Mutating a nanobody against a Rap1a-domain protein

The site on this target, a Rap1a immunity protein domain-containing protein from Pseudomonadota, posed a mixed chemical problem. Its helices and loops set nonpolar side chains beside charged ones, so a binder had to cover hydrophobic surface without stranding polar groups away from water. All structures and binding outcomes here were predicted from modeled complexes, and none was measured.

Target: MRSTAVKSRFLPAHLAVCLGLFLCMPAQASELHGKNGSVILRMCKSADTVKTLSVMCHSYLDGYIDAAHHYGRGKAAFCLDARDRNVAPGALVEWIDAHPESLTQPAAEVMQQALAARFPCKGRK

Starting nanobody: EVQLVESGGGLVKPGGSLRLSCAASGFTISDYVAFWFRQAPGKEREFVSAIKINGRTFYADSVKGRFTISRDNAKNSLYLQMNSLRAEDTAVYYCVTIDVDLLENPQYWGQGTLVTVSS

Computed backbone of the complex, before any changes:
Amino acid sequence: MRSTAVKSRFLPAHLAVCLGLFLCMPAQASELHGKNGSVILRMCKSADTVKTLSVMCHSYLDGYIDAAHHYGRGKAAFCLDARDRNVAPGALVEWIDAHPESLTQPAAEVMQQALAARFPCKGRK
Amino acid sequence: EVQLVESGGGLVKPGGSLRLSCAASGFTISDYVAFWFRQAPGKEREFVSAIKINGRTFYADSVKGRFTISRDNAKNSLYLQMNSLRAEDTAVYYCVTIDVDLLENPQYWGQGTLVTVSS
């Protein structure tokens, strides 16, 4: 796992599974990492020109949106209708272009930020 | 082997200047989006600056006008010129690169260089 911070190179001691009882370091818990904004940009930037990337981009976004609305239950950071889903890939690309730090962030955070900026829930601040 | 090594950190008085360097090895830095991030003690890492492959530059609001990111392709290096330094600029500064053409999440981080701004 090389997507972790510089400190991961110092964690061999955290990966040691001790045979003894006294100096057992816990194994570094490996968290299943989602994709970063760079991967989502790669898929969505080419969504108009490459069919497989278009399917990946729309499927990833639609899955996220569906989960966010289902679990958000009126607390969602963004509000999309069916027409808005067609332009969500472009909104994501525009957000990342203006906020390059998004390339290093988890894709879920990037999608929440981009969709909230483009599709705010009306009547709420 | 991919490696990023920062240098140029140190102690500087408020209003002073420092130039940070980041030497890349094992890859061509201009093929990547390159960043400076920083982390103050007890705080989360924060974005400082970026330079895109096409050379367009970006800055956090807190450093805009004082810091300048640049890239020297011949030396395979990234730089951060820091002027008008303030106490709140005290942090470990990290060089970061990311390959935007991959469907995996490869981020490469340097070890960091400490900048201390103190009277």
């Amino acid at each position: 796992m090389r997507s972790t911070a510089v400190k991961s190179r110092f964690l061999p001691a955290h990966l040691a599974v001790c045979l003894g009882l006294f100096l057992c370091m816990p194994a570094q818990a490996s968290e299943l990492h989602g994709k970063n904004g760079s991967v989502i940009l790669r898929m969505c930037k080419s969504a108009d020109t490459v069919k497989t990337l278009s399917v990946m981009c729309h499927s990833y976004l639609d899955g996220y949106i569906d989960a966010a609305h289902h679990y958000g239950r009126g607390k969602a950071a963004f509000c999309l209708d069916a027409r808005d889903r067609n332009v969500a890939p472009g909104a994501l690309v525009e957000w990342i272009d203006a906020h390059p730090e998004s390339l290093t962030q988890p894709a879920a955070e990037v999608m929440q930020q981009a969709l909230a900026a483009r599709f705010p829930c009306k009547g709420r601040k | 082997e991919v490696q990023l090594v920062e240098s140029g950190g140190g102690l500087v008085k408020p209003g002073g200047s420092l130039r940070l360097s980041c030497a890349a090895s094992g890859f061509t830095i201009s093929d990547y989006v390159a960043f400076w991030f920083r982390q103050a003690p007890g705080k989360e890492r924060e974005f400082v600056s970026a330079i895109k492959i096409n050379g367009r530059t970006f800055y956090a609001d807190s450093v805009k006008g004082r810091f300048t990111i640049s890239r020297d392709n011949a030396k395979n290096s990234l730089y951060l010129q820091m002027n008008s330094l303030r106490a709140e600029d005290t942090a470990v500064y990290y060089c970061v690169t990311i390959d935007v053409d991959l469907l995996e999440n490869p981020q490469y981080w340097g070890q960091g260089t400490l900048v201390t701004v103190s009277s």

Numbering runs sequentially along each chain and follows no antibody scheme. Each round mutated the reference, meaning the best design so far, and was judged against it.

1. The predicted effect of E104K+N105V was weaker binding. In the binder's CDR3, E104 had made no steady contact, while N105 had only grazed target N36, S38 and V39. The variant could not be placed reliably, and the charge reversal could not be separated from the loss of the amide.

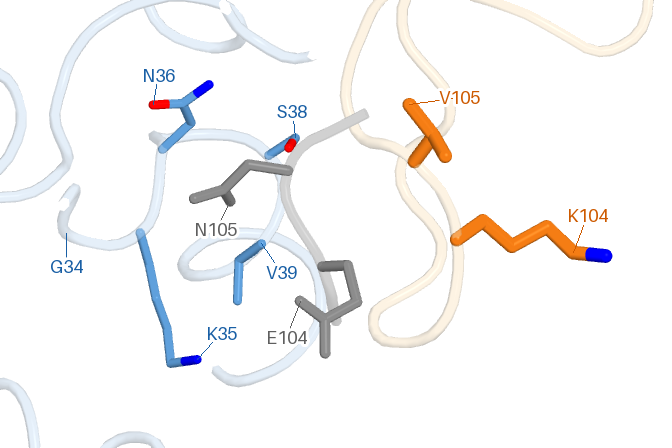
E104K+N105V laid onto the reference pose, with old side chains in gray, new ones in orange, and target residues, including N36, S38 and V39, in blue. Only one of the repeated predictions is pictured each time, with dashes for its possible hydrogen bonds; the text counts only contacts that most of the models share.

2. Introducing F58I greatly decreased predicted affinity. The CDR2 phenylalanine had rested against target A98 and P100, and with isoleucine no dependable binding mode emerged. Aromatic rings stack well on proline, so the flat face probably supplied something that hydrophobicity alone could not.

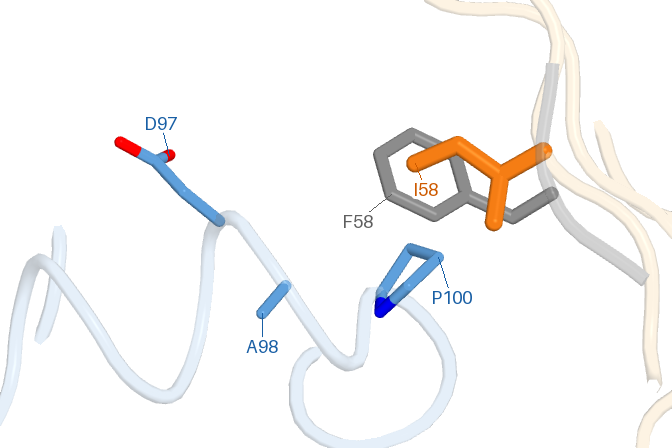
F58I beside target D97, A98 and P100.

3. When F35H+L103Y was modeled, the complex was strongly destabilized. F35 in CDR1 had covered target P100, L103 and T104, and the binder's own L103, in CDR3, had leaned on target R42. Either added polarity or added bulk could have interfered, but the variant's placement was too uncertain to tell.

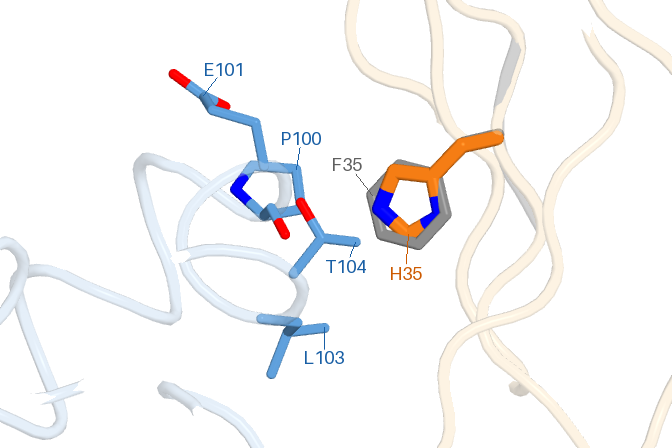
F35H laid onto the reference pose near target P100, E101, L103 and T104.

4. What K52T+I98V did, basically, was reduce predicted binding. K52 in CDR2 had formed a salt bridge with target D97 and a hydrogen bond to its backbone, while I98 in CDR3 had touched target S38 and L103. No reliable geometry resulted. A short, neutral threonine cannot replace that ion pair, making K52T a plausible but unproven cause.

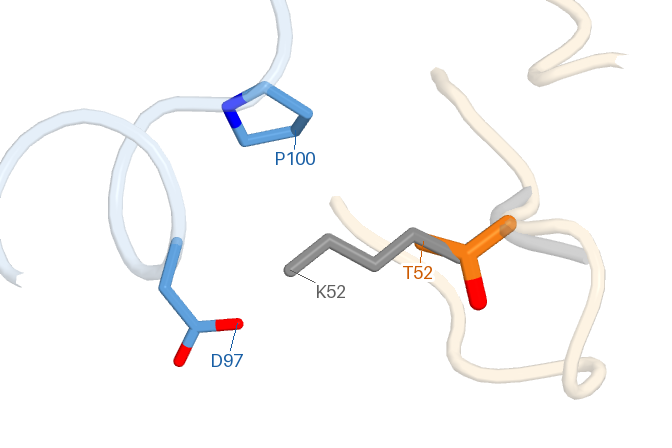
K52T laid onto the reference pose near target D97 and P100.

5. With V100T applied, binding was expected to persist about unchanged. Threonine lay against target L103 just as the CDR3 valine had, suggesting that their similar shape mattered more than the added hydroxyl. The starting design remained the reference.

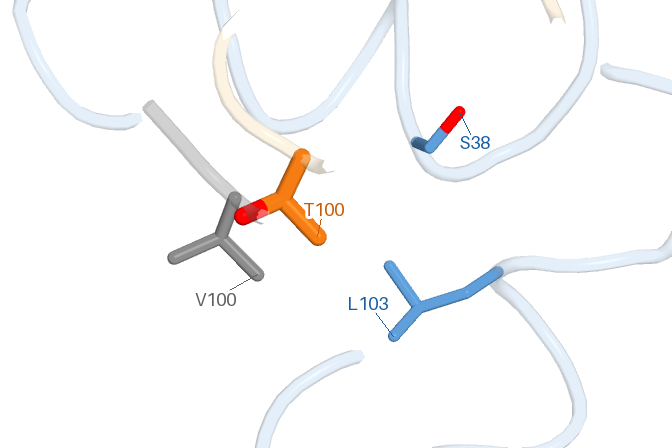
V100T beside target S38 and L103.

6. For the variant F58L+E104L, computed affinity fell far below the reference. It lacked the ring that had met target A98 and P100, and had no well-defined position on the target. Since binder E104 had no steady partner, F58L was the likelier cause, in keeping with round 2.

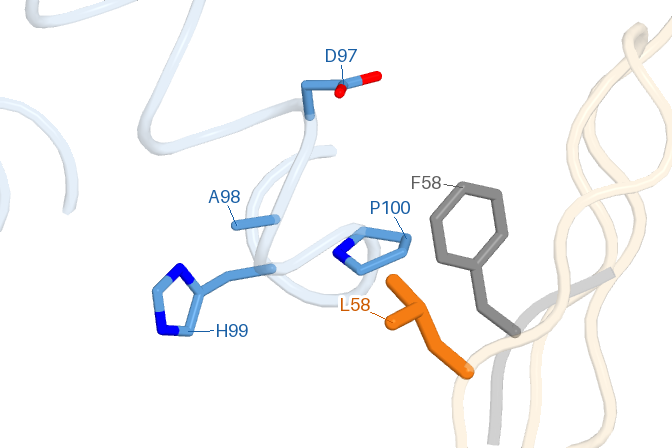
F58L beside target D97, A98, H99 and P100.

7. The expected effect of V33D+F58Y was much weaker binding. V33 in CDR1 had sat against target L103, where a carboxylate would be costly to bury. Tyrosine retained a ring for target A98 and P100 but added a hydroxyl. Without a trustworthy model of the complex, neither mutation could be cleared.

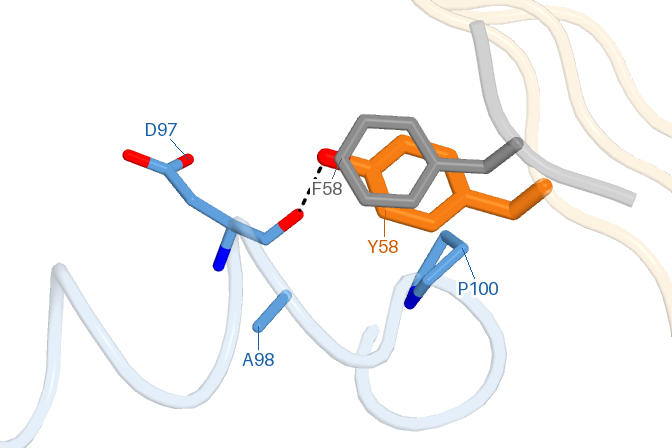
F58Y beside target D97, A98 and P100.

8. Introducing F58G+L103V sharply decreased predicted affinity. Glycine removed the side chain facing target A98 and P100, and valine shortened the one reaching target R42. Both plausibly gave up nonpolar contact, although the variant's orientation was unresolved.

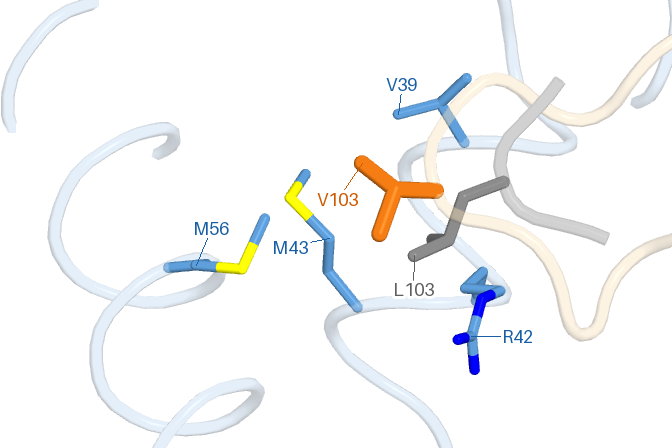
L103V beside target V39, R42, M43 and M56.

9. When P106G was modeled, the complex was greatly stabilized, and this variant became the reference. Neither residue at this CDR3 position touched the target steadily. Binder R56 even lost its salt bridge to target D97, and binder Q107 its hydrogen bond and packing with target T104. These changes did not explain the gain; perhaps glycine allowed a loop conformation that proline had forbidden.

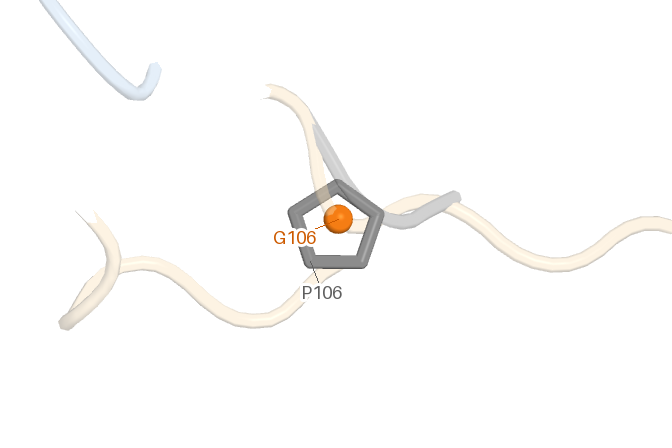
P106G, with no target residue close enough to be drawn.

10. What E104G did was cut predicted binding severely. The glutamate had merely brushed target V39, and glycine brushed V39 and N36. Nearby, however, binder D101 lost its backbone hydrogen bond to target R42, and binder L103 lost its packing there. Binder V100 moved from target L103 to S38 and R42, and R56 regained target D97. A second glycine may have loosened CDR3 too much.

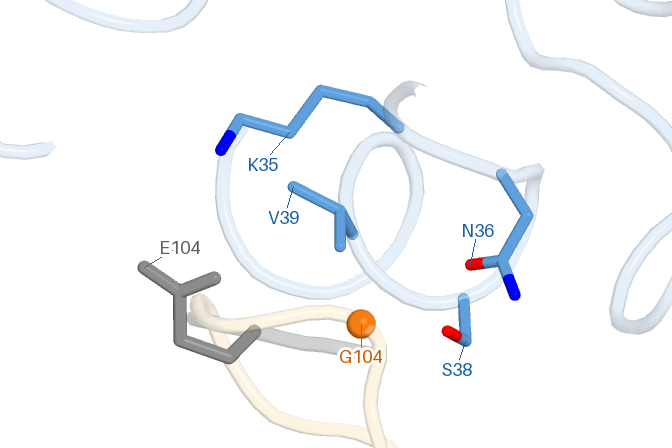
E104G beside target K35, N36, S38 and V39.

11. With F58R+L103D applied, binding was expected to weaken greatly. Charges replaced the binder's nonpolar contacts with target A98, P100 and R42, and no convincing complex formed in the model. Aspartate might seem a natural partner for R42, but leucine may have been using that arginine's aliphatic stem.

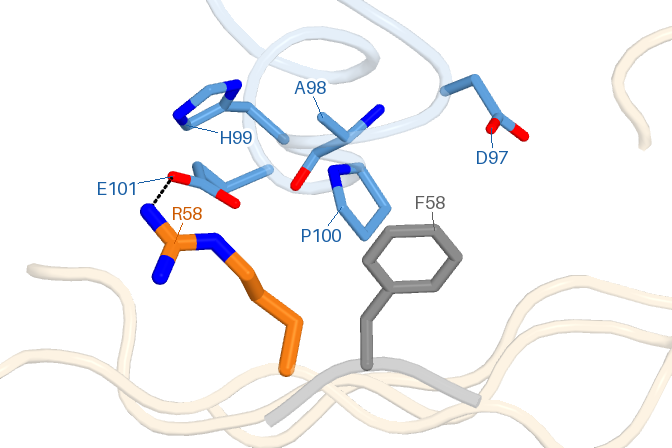
F58R beside target D97, A98, H99, P100 and E101.

12. For the variant N105Y, computed affinity dropped steeply. In the reference, N105 had hydrogen-bonded to the backbone of target G34 and N36 and nestled against K35 and N36. Tyrosine kept only the packing with N36, and the binder shifted, bringing R56 back to target D97 and Q107 back to target T104. The small amide apparently suited this loop's backbone far better than a bulky ring.

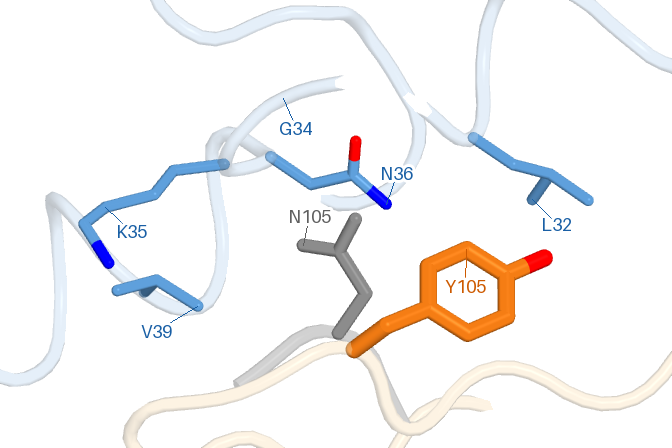
N105Y beside target G34, K35, N36 and V39.

13. The predicted effect of L103D+E104D was much weaker binding. Binder D103 gave up leucine's contact with target R42, formed no salt bridge and only skimmed target V39. As the binder shifted, D104 gained packing with target K35 and a hydrogen bond to the N36 backbone, while binder N105 lost those same contacts and its bond to G34. The returning R56 and Q107 contacts evidently did not compensate.

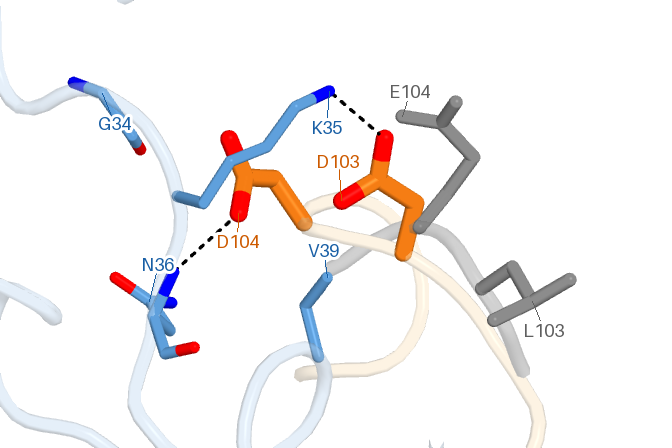
L103D+E104D near target G34, K35, N36 and V39, with the old binder laid onto the new pose.

14. Introducing Q107T left predicted affinity about unchanged. Both side chains made only glancing contact with target N36 and T104, so there was probably little to lose at this CDR3 position. The mutation was not carried forward.

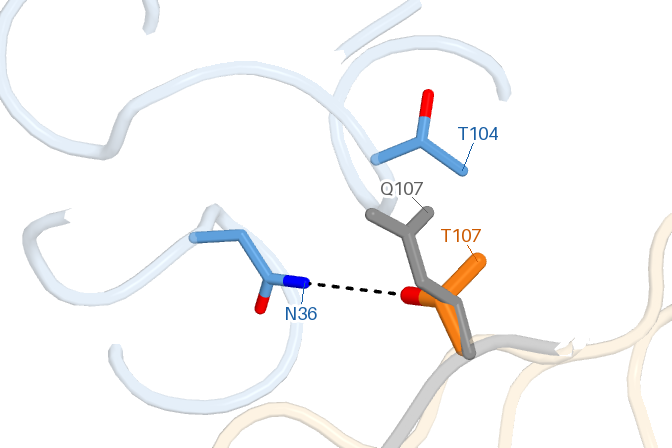
Q107T beside target N36 and T104.

15. When F35L+I98V was modeled, the complex was stabilized, and this variant became the reference. Binder L35 only grazed target P100 and E101, where phenylalanine had covered P100, L103 and T104. Binder V98 kept target L103 but released S38 and T104. The binder resettled, adding packing of framework F37 against target E101, K52 against D97, and Q107 against T104. The smaller side chains may have permitted a better seating, though neither could be credited alone.

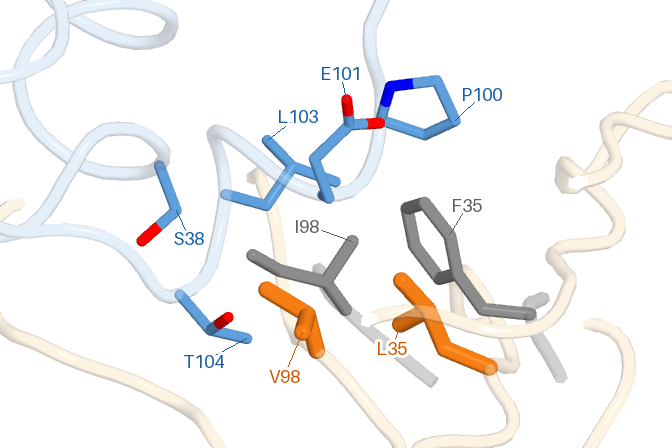
F35L+I98V beside target S38, P100, E101, L103 and T104.

16. What K52N+N105Y did was reduce predicted binding drastically. It removed both the charge paired with target D97 and the amide bonded to the target G34 and N36 backbone, and the variant could not be positioned with confidence. N105Y had been very damaging alone, so the share due to K52N stayed unknown.

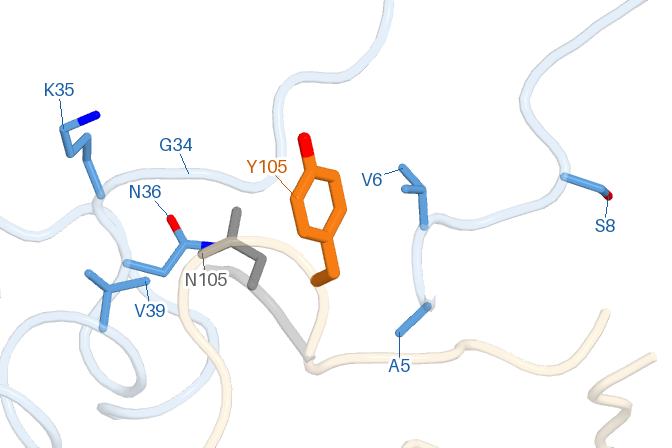
N105Y near target A5, V6, G34, K35 and N36.

The best design was F35L+I98V+P106G, predicted to bind far better than the start and with a confidently modeled interface.

Final nanobody: EVQLVESGGGLVKPGGSLRLSCAASGFTISDYVALWFRQAPGKEREFVSAIKINGRTFYADSVKGRFTISRDNAKNSLYLQMNSLRAEDTAVYYCVTVDVDLLENGQYWGQGTLVTVSS

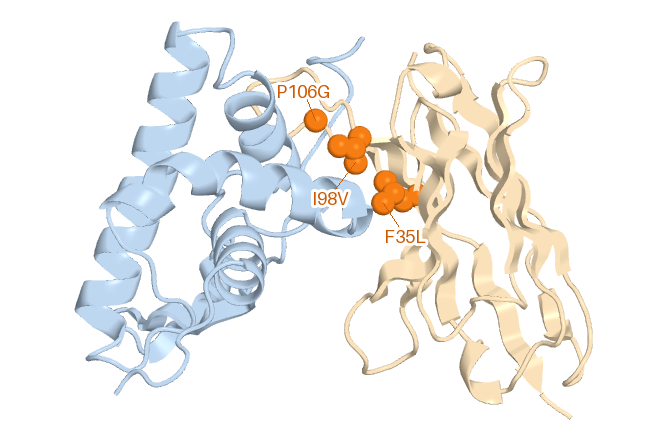
The whole final complex, with the target in pale blue, the binder in pale orange, and side chains that differ from the start as orange spheres.

The predictions favored a nonpolar surface over the target's helical patch: binder F58 on target A98 and P100, A50 on P100, and V33, V98 and V100 around target L103, with threonine tolerated at binder position 100. Framework F37 and F47 lay against target E101. Binder L103 met target R42, L53 and M56, and binder Y108 met target A5 and V6. The favored polar partners were binder K52 for target D97, the backbone of binder D101 for target R42, and the N105 amide for the target G34 and N36 backbone. Fit also seemed to matter, with glycine preferred at binder position 106 and the smaller L35 and V98 preferred as a pair.

The models argued most directly against replacing the binder's ring at 58 with isoleucine, its amide at 105 with tyrosine, or its glutamate at 104 with glycine. On the weaker evidence of paired mutations, they also disfavored aspartate at 33 or 103 and loss of the lysine at 52. An extra salt bridge was no guarantee of improvement, since binder R56 regained target D97 in several variants predicted to bind much more weakly.